# Editing a helical minibinder against bat clusterin

The target was clusterin from bats (Chiroptera), possibly a single domain of it: MKTLLLLVGLLVTWENKQVLGDQALSDRELQELSTEGSKYINKEIKNALKEVKQIKSLIEHTNDERKSLLGSLEEAKKQKEDALTDTKETESSACHQVTRP

The starting design was an 82-residue minibinder: NKELREFKDFLDEQEALAKRYMRDVDAEYKELKEDKDLSDADRANLKDYLDRDEALIKRNQRTIKAGRKAAAKQRALLEAAQ

This is the structural model for those sequences.
Amino acid sequence: MKTLLLLVGLLVTWENKQVLGDQALSDRELQELSTEGSKYINKEIKNALKEVKQIKSLIEHTNDERKSLLGSLEEAKKQKEDALTDTKETESSACHQVTRP
Amino acid sequence: NKELREFKDFLDEQEALAKRYMRDVDAEYKELKEDKDLSDADRANLKDYLDRDEALIKRNQRTIKAGRKAAAKQRALLEAAQ
């Protein structure tokens, strides 16, 4: 709301001078009013730039955390599969080793 | 001017990234729903990460839109000063 109040303040100042009738704004006064509005809008642009960069960084961080979790779950699945395979191989080898003369 | 063009190009790039991220999140929600090997706890944990990503992407899209509006205001002021 401060942006809107500043713009309204500039417009009210301009309207008041026109209502007085005998006073025209000088070129300097018109440039100062235009420059003030431009500085305020430039601040909004800088804030948007900063926030977009910050949010992008947060998205990338959360994305990395999720990929790490998925990798851990996949590794646990592979270890379970390998353990089942090793158990089957051990049972087969034990069966072939039992021999009586 | 040059600064406004650079800002517009930056926002265009960020909007394209946000759209790509949203497509990836939507695809991962579908995969999460269809993965039969996940425990209920792991599914809930992964969903919480996806919910956070979705919210951040949507917030970034709103911020990009606000930036475009600010750039349009600045162009109007510069044109009025000519």
């Amino acid at each position: 709301m401060k942006t809107l109040l500043l713009l309204v303040g500039l417009l009210v100042t301009w309207e008041n001078k026109q209502v007085l009738g005998d006073q025209a704004l000088s070129d300097r006064e018109l440039q100062e009013l235009s420059t003030e509005g431009s500085k305020y809008i430039n601040k909004e642009i800088k804030n948007a730039l900063k926030e977009v960069k910050q949010i992008k960084s947060l998205i990338e961080h959360t994305n990395d955390e999720r990929k790490s979790l998925l990798g851990s779950l996949e590794e646990a699945k592979k270890q379970k599969e390998d353990a089942l395979t090793d158990t089957k191989e051990t049972e087969s080898s034990a069966c072939h080793q039992v021999t009586r003369p | 001017n040059k600064e406004l063009r650079e800002f517009k190009d930056f926002l265009d790039e960020q909007e394209a990234l946000a759209k790509r991220y949203m497509r990836d999140v939507d695809a991962e929600y579908k995969e999460l729903k269809e993965d039969k090997d996940l425990s209920d706890a792991d599914r809930a944990n992964l969903k919480d990460y996806l919910d956070r990503d979705e919210a951040l992407i949507k917030r970034n899209q709103r911020t990009i839109k606000a930036g475009r509006k600010a750039a349009a205001k600045q162009r109007a002021l510069l044109e009025a000063a000519q």

The site ran along a helical stretch of clusterin, where hydrophobic residues such as Ile41, Ile45, Val52, Ile55, Ile59 and Leu69 lay among charged ones such as Glu44, Glu51 and Arg66. The binder laid two helices against it, the second supplying most of the contacts.

All structures and changes in binding described here came from prediction, not measurement. Each variant was built on, and compared with, the best design so far, called the reference.

## Asparagine in place of Asp53, phenylalanine in place of Leu77

Together, these edits were predicted to be beneficial, and the variant became the reference. Asn53 stayed against the target's Thr62 but gave up the aspartate's salt bridge to Arg66. Phe77 kept the leucine's contacts with clusterin's Gly37, Ser38 and Ile41 and also reached Ser34. Such small residues leave a shallow surface that may suit a flat ring, though neither edit was tested alone. Elsewhere, the binder's Tyr21 gained a hydrogen bond to Glu60, and its Lys73 a salt bridge to Glu44.

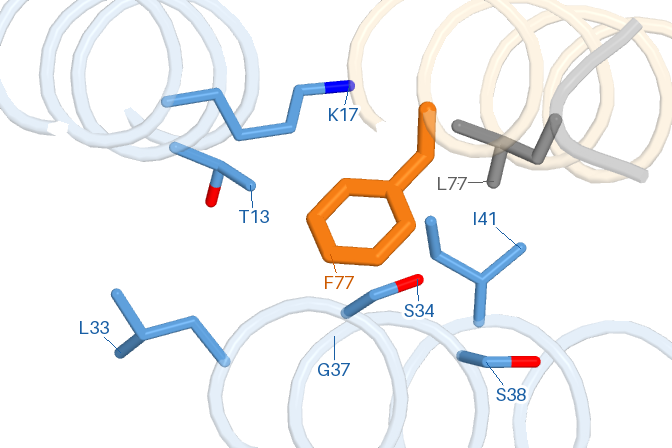
Phenylalanine in place of Leu77 near Ser34, Gly37, Ser38 and Ile41, with the old side chain gray, the new one orange and target residues blue. Only one of the repeated predictions is pictured each time, with dashes for its possible hydrogen bonds; the discussion ignores those that don't recur across predictions.

## Tryptophan in place of Tyr49 and Leu56

Predicted affinity decreased sharply with the two tryptophans, and the binder could not be placed reliably. Tyr49 had rested on the target's Glu65, Arg66 and Leu69, and Leu56 on its Ile55, Leu58 and Ile59. Either larger ring might have crowded an already fitted surface.

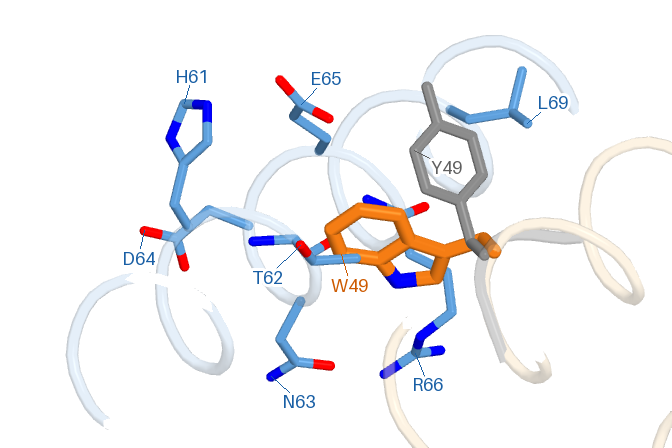
Tryptophan in place of Tyr49, overlaid on the reference pose, near the target's Thr62, Glu65, Arg66 and Leu69.

## Methionine in place of Leu56 and Phe77, asparagine in place of Gly67

This variant was predicted to bind far more weakly, with no trustworthy pose. Flexible methionines replaced the leucine on clusterin's Ile55, Leu58 and Ile59 and the ring over its Gly37, while asparagine added bulk where Gly67 had grazed the target's Ala48. Any of the three could have been responsible.

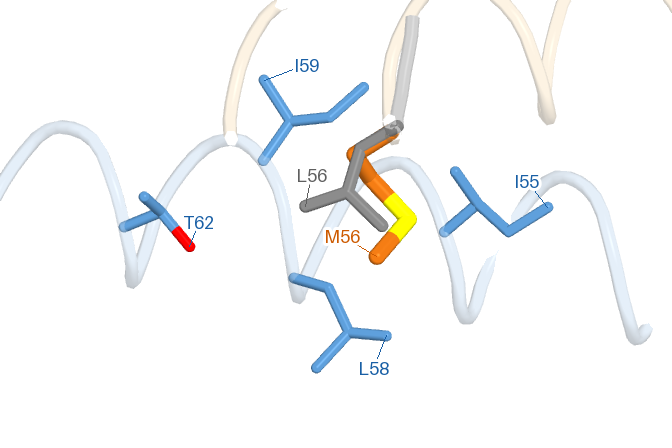
Methionine in place of Leu56, overlaid on the reference pose, beside the target's Ile55, Leu58 and Ile59.

## Isoleucine in place of Leu38, aspartate in place of Leu56, tyrosine in place of Ala70

The combination was predicted to be strongly deleterious and left the pose uncertain. Leu38, in the binder's loop, had only brushed the target's Leu73, and Ala70 had rested on its Glu44. The likeliest suspect was Asp56, which put a charge where leucine had met three aliphatic side chains, but it was not isolated.

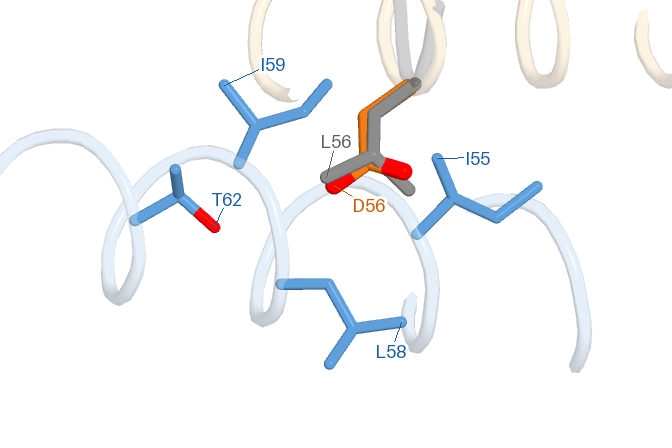
Aspartate in place of Leu56, overlaid on the reference pose, beside the target's Ile55, Leu58 and Ile59.

## Tryptophan in place of Leu4

Predicted affinity decreased with this edit. The binder's Leu4 had made marginal contact with the target's Ile45; tryptophan found no consistent partner, and the pose shifted. Losing so small a contact hardly explained the result.

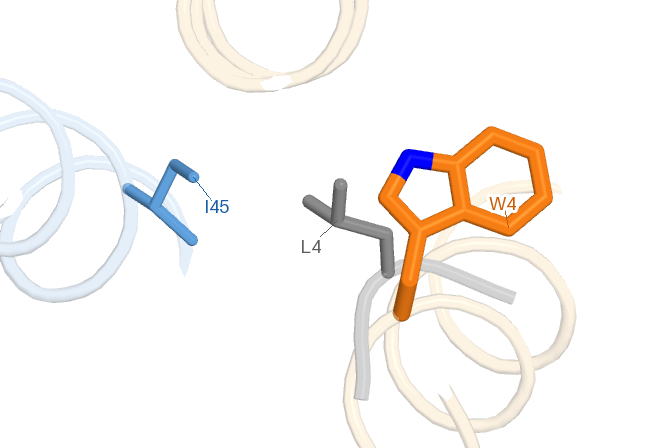
Tryptophan in place of Leu4, shown with the target's Ile45.

## Tyrosine in place of Gly67

On its own, this edit was predicted to be strongly deleterious, and no dependable pose emerged. Glycine had lain just within reach of clusterin's Ala48, so the helices probably passed too closely for a ring. The earlier asparagine may have met the same constraint.

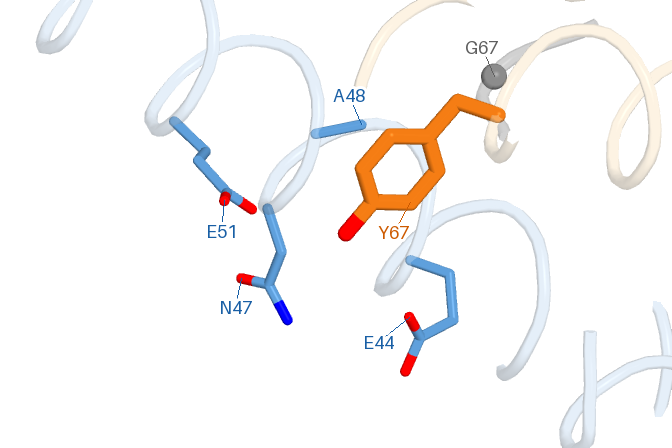
Tyrosine in place of Gly67, shown with the target's Glu44, Asn47, Ala48 and Glu51.

## Methionine in place of Lys73

The variant was predicted to bind more tightly and became the reference. Lysine had touched the target's Ile41 and paired with its Glu44. Methionine instead met Leu4 and Leu7 near clusterin's N-terminus, greasy partners that plausibly favored an uncharged chain. The binder's Ala80 also picked up the target's Trp14 and its Gln74 bonded to Asn42, while its Ala70 loosened from Glu44.

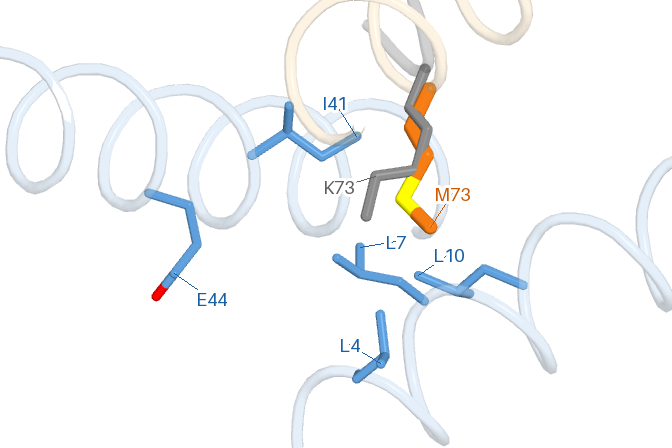
Methionine in place of Lys73, shown with the target's Leu4, Leu7, Ile41 and Glu44.

## Leucine in place of Ala80

Predicted affinity increased, and the edit was carried forward. Both side chains lay against the target's Trp14, though the alanine's backbone hydrogen bond to it disappeared, as did the bond from the binder's Gln74 to Asn42. Leucine's larger nonpolar surface may have outweighed those losses.

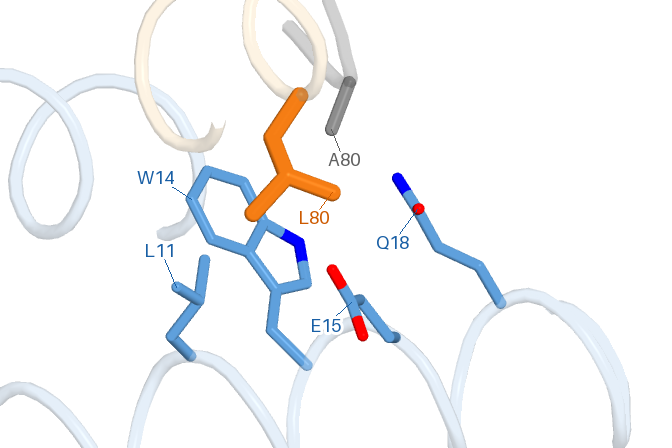
Leucine in place of Ala80, shown with the target's Leu11, Trp14, Glu15 and Gln18.

## Phenylalanine in place of Leu50

Predicted binding became much weaker. Leucine had leaned on the target's Arg66, whereas phenylalanine held no stable contact. Salt bridges rearranged, the binder's Leu17 left Lys56, and its Tyr21 lost the bond to Glu60, suggesting that the ring disturbed how both helices sat.

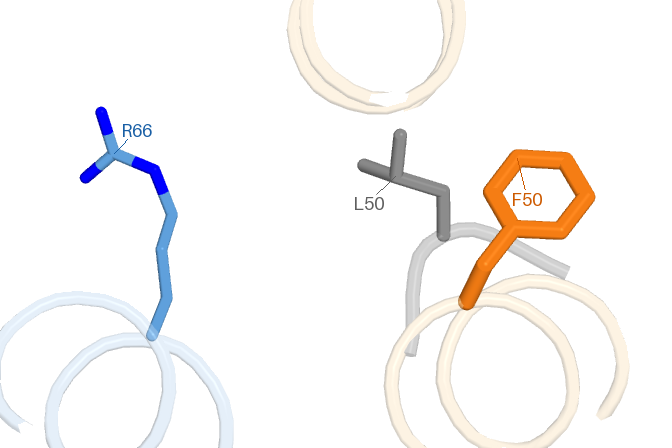
Phenylalanine in place of Leu50, shown with the target's Arg66.

## Serine in place of Gln14

This edit was predicted to be neutral and was not kept. Glutamine had packed against clusterin's Val52, which serine scarcely reached, so that contact apparently contributed little.

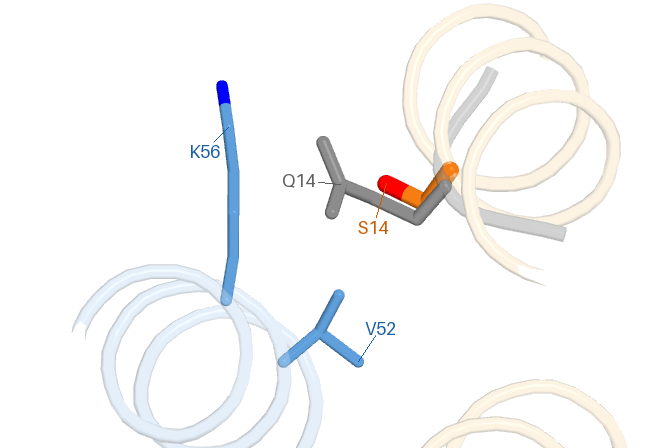
Serine in place of Gln14, shown with the target's Val52 and Lys56.

## Leucine in place of Ala70

The variant was predicted to bind more weakly. Alanine had skimmed the target's Ile41, Glu44 and Ile45, but the binder now took a different pose, with Leu70 farther along on Glu51, Val52 and Ile55. In this background, the larger side chain seemed to unsettle the original alignment.

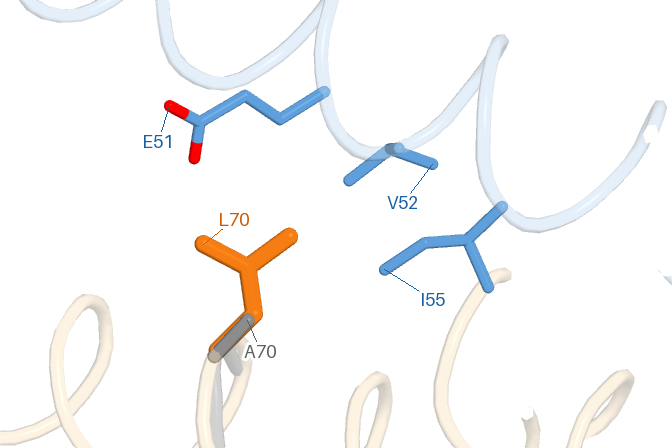
Leucine in place of Ala70, with the old binder overlaid on the new pose, near the target's Glu51, Val52 and Ile55.

## Valine in place of Thr63

Predicted affinity was essentially unchanged, and the reference stood. Valine, similar in shape to threonine, kept the contacts with the target's Ala48, Glu51 and Val52 but could not hydrogen-bond to Glu51. The hydroxyl appeared dispensable, and the binder's Gln74 regained its bond to Asn42.

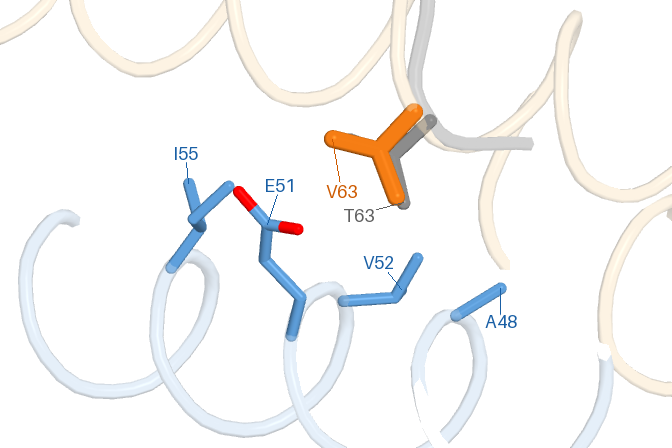
Valine in place of Thr63, shown with the target's Ala48, Glu51, Val52 and Ile55.

## Phenylalanine in place of Asp42, glutamine in place of Tyr49, histidine in place of Gln74

These edits together were predicted to be highly deleterious. Phe42 added the target's Leu69 to an existing contact with Leu73. Gln49, however, touched only Arg66, bonding to its backbone, where tyrosine had also covered Thr62, Glu65 and Leu69. His74 traded a hydrogen bond to Ser38 for one to Asn42, and the binder's Asp37 lost its salt bridge to Lys77. The missing tyrosine ring was a plausible cause, but the edits could not be separated.

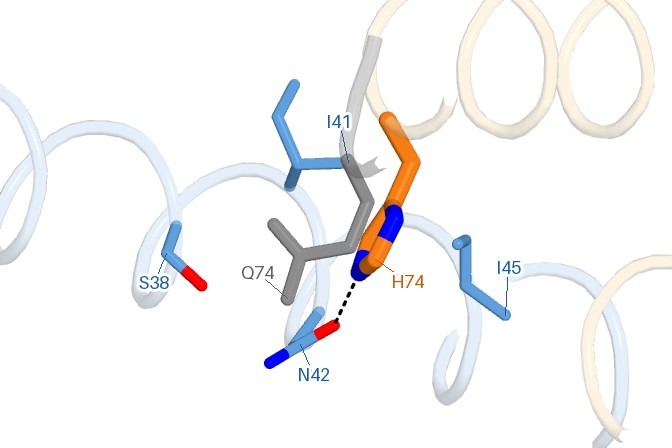
Histidine in place of Gln74, shown with the target's Ser38, Ile41, Asn42 and Ile45.

## Leucine in place of Ala81

The edit was predicted to be neutral and was set aside. Alanine had just reached clusterin's Ser34, and leucine spread over Gln31, Ser34 and Thr35. These polar partners probably offered a hydrophobic side chain little reward.

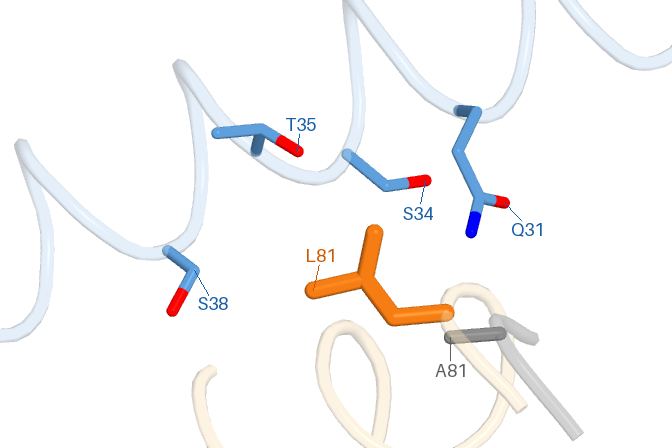
Leucine in place of Ala81, shown with the target's Gln31, Ser34 and Thr35.

## Leucine in place of Asn60 and Ala70, valine in place of Thr63

This variant was predicted to bind more tightly and became the reference. Leu60 kept the asparagine's partners, the target's Val52 and Ile55, now matching them with a nonpolar side chain. Val63 lay on Ala48 and Glu51, without the hydrogen bond. Leu70 this time settled on Ile41, Glu44 and Ile45. The binder's Gln14 and Gln74 gained bonds to Lys56 and Asn42 respectively, while its Phe10 left Lys53.

Individually, Val63 had been predicted to be neutral and Leu70 deleterious. Leu60 may therefore have held the alignment in which Leu70 fitted, though it was never tested alone.

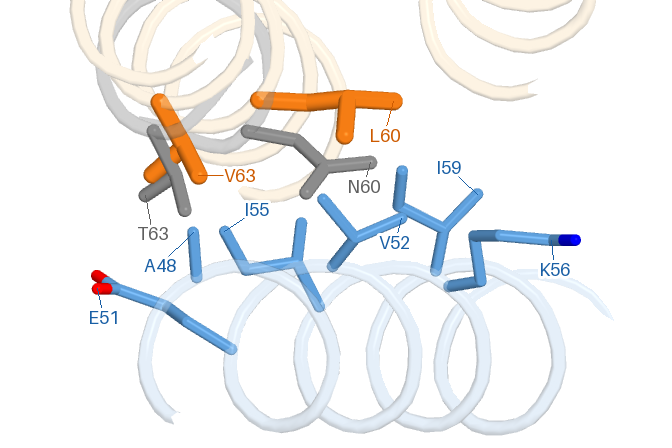
Valine in place of Thr63 and leucine in place of Asn60, near the target's Ala48, Glu51, Val52 and Ile55.

## Asparagine in place of Leu17

Predicted affinity stayed about level, and the edit was not retained. Leucine had rested on clusterin's Lys56, which asparagine only grazed, suggesting that this contact mattered little.

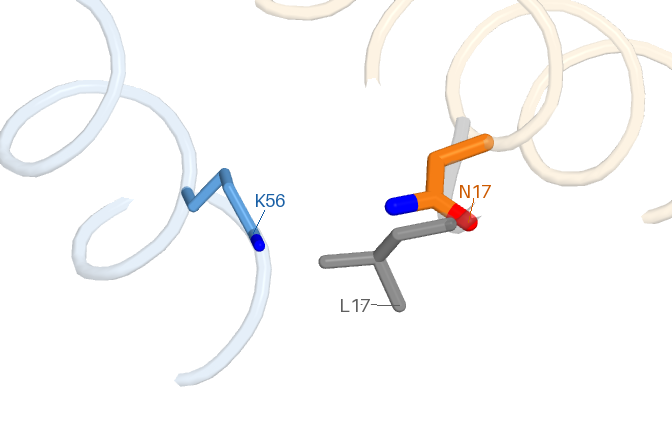
Asparagine in place of Leu17, shown with the target's Lys56.

## The final design

The best design carried Asn53, Leu60, Val63, Leu70, Met73, Phe77 and Leu80: NKELREFKDFLDEQEALAKRYMRDVDAEYKELKEDKDLSDADRANLKDYLDRNEALIKRLQRVIKAGRKLAAMQRAFLELAQ

It was predicted to bind far more tightly than the starting design, with a confidently modelled interface. Here Met73 lay on the target's Leu6 and Ile41, and Leu80 on its Leu30 and Ser34. Their earlier partners near clusterin's N-terminus had changed, so those particular contacts deserve caution.

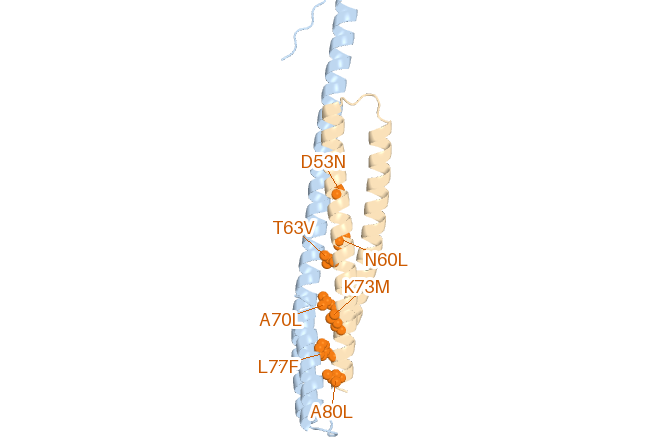
The final complex, with the target pale blue, the binder pale orange and side chains that differ from the start as orange spheres.

## What this target wants

The predictions favored a largely nonpolar face on the binder's second helix. Leu56 and Leu60 covered the target's patch from Val52 to Ile59, and Leu70, Met73 and Phe77 surrounded its Ile41, with Leu80 extending the face. Leu70 was favored only in company with Leu60 and Val63. Toward the loop, the models favored keeping Tyr49 and Leu50 against clusterin's Arg66.

The binder's Phe7 and Phe10 added hydrophobic packing, and its Glu28, Asp37 and Arg59 paired with the target's Arg66, Lys77 and Glu51, but none was tested. Binder positions 14, 17, 63 and 81 tolerated the edits tried, without predicted gain on their own.

The predictions argued against large aromatic rings at binder positions 4, 50 and especially 67, where glycine appeared to allow a close approach. Every variant that replaced Leu56 or Tyr49 was also predicted to bind far more weakly, although always with other edits present, so keeping both is the cautious choice.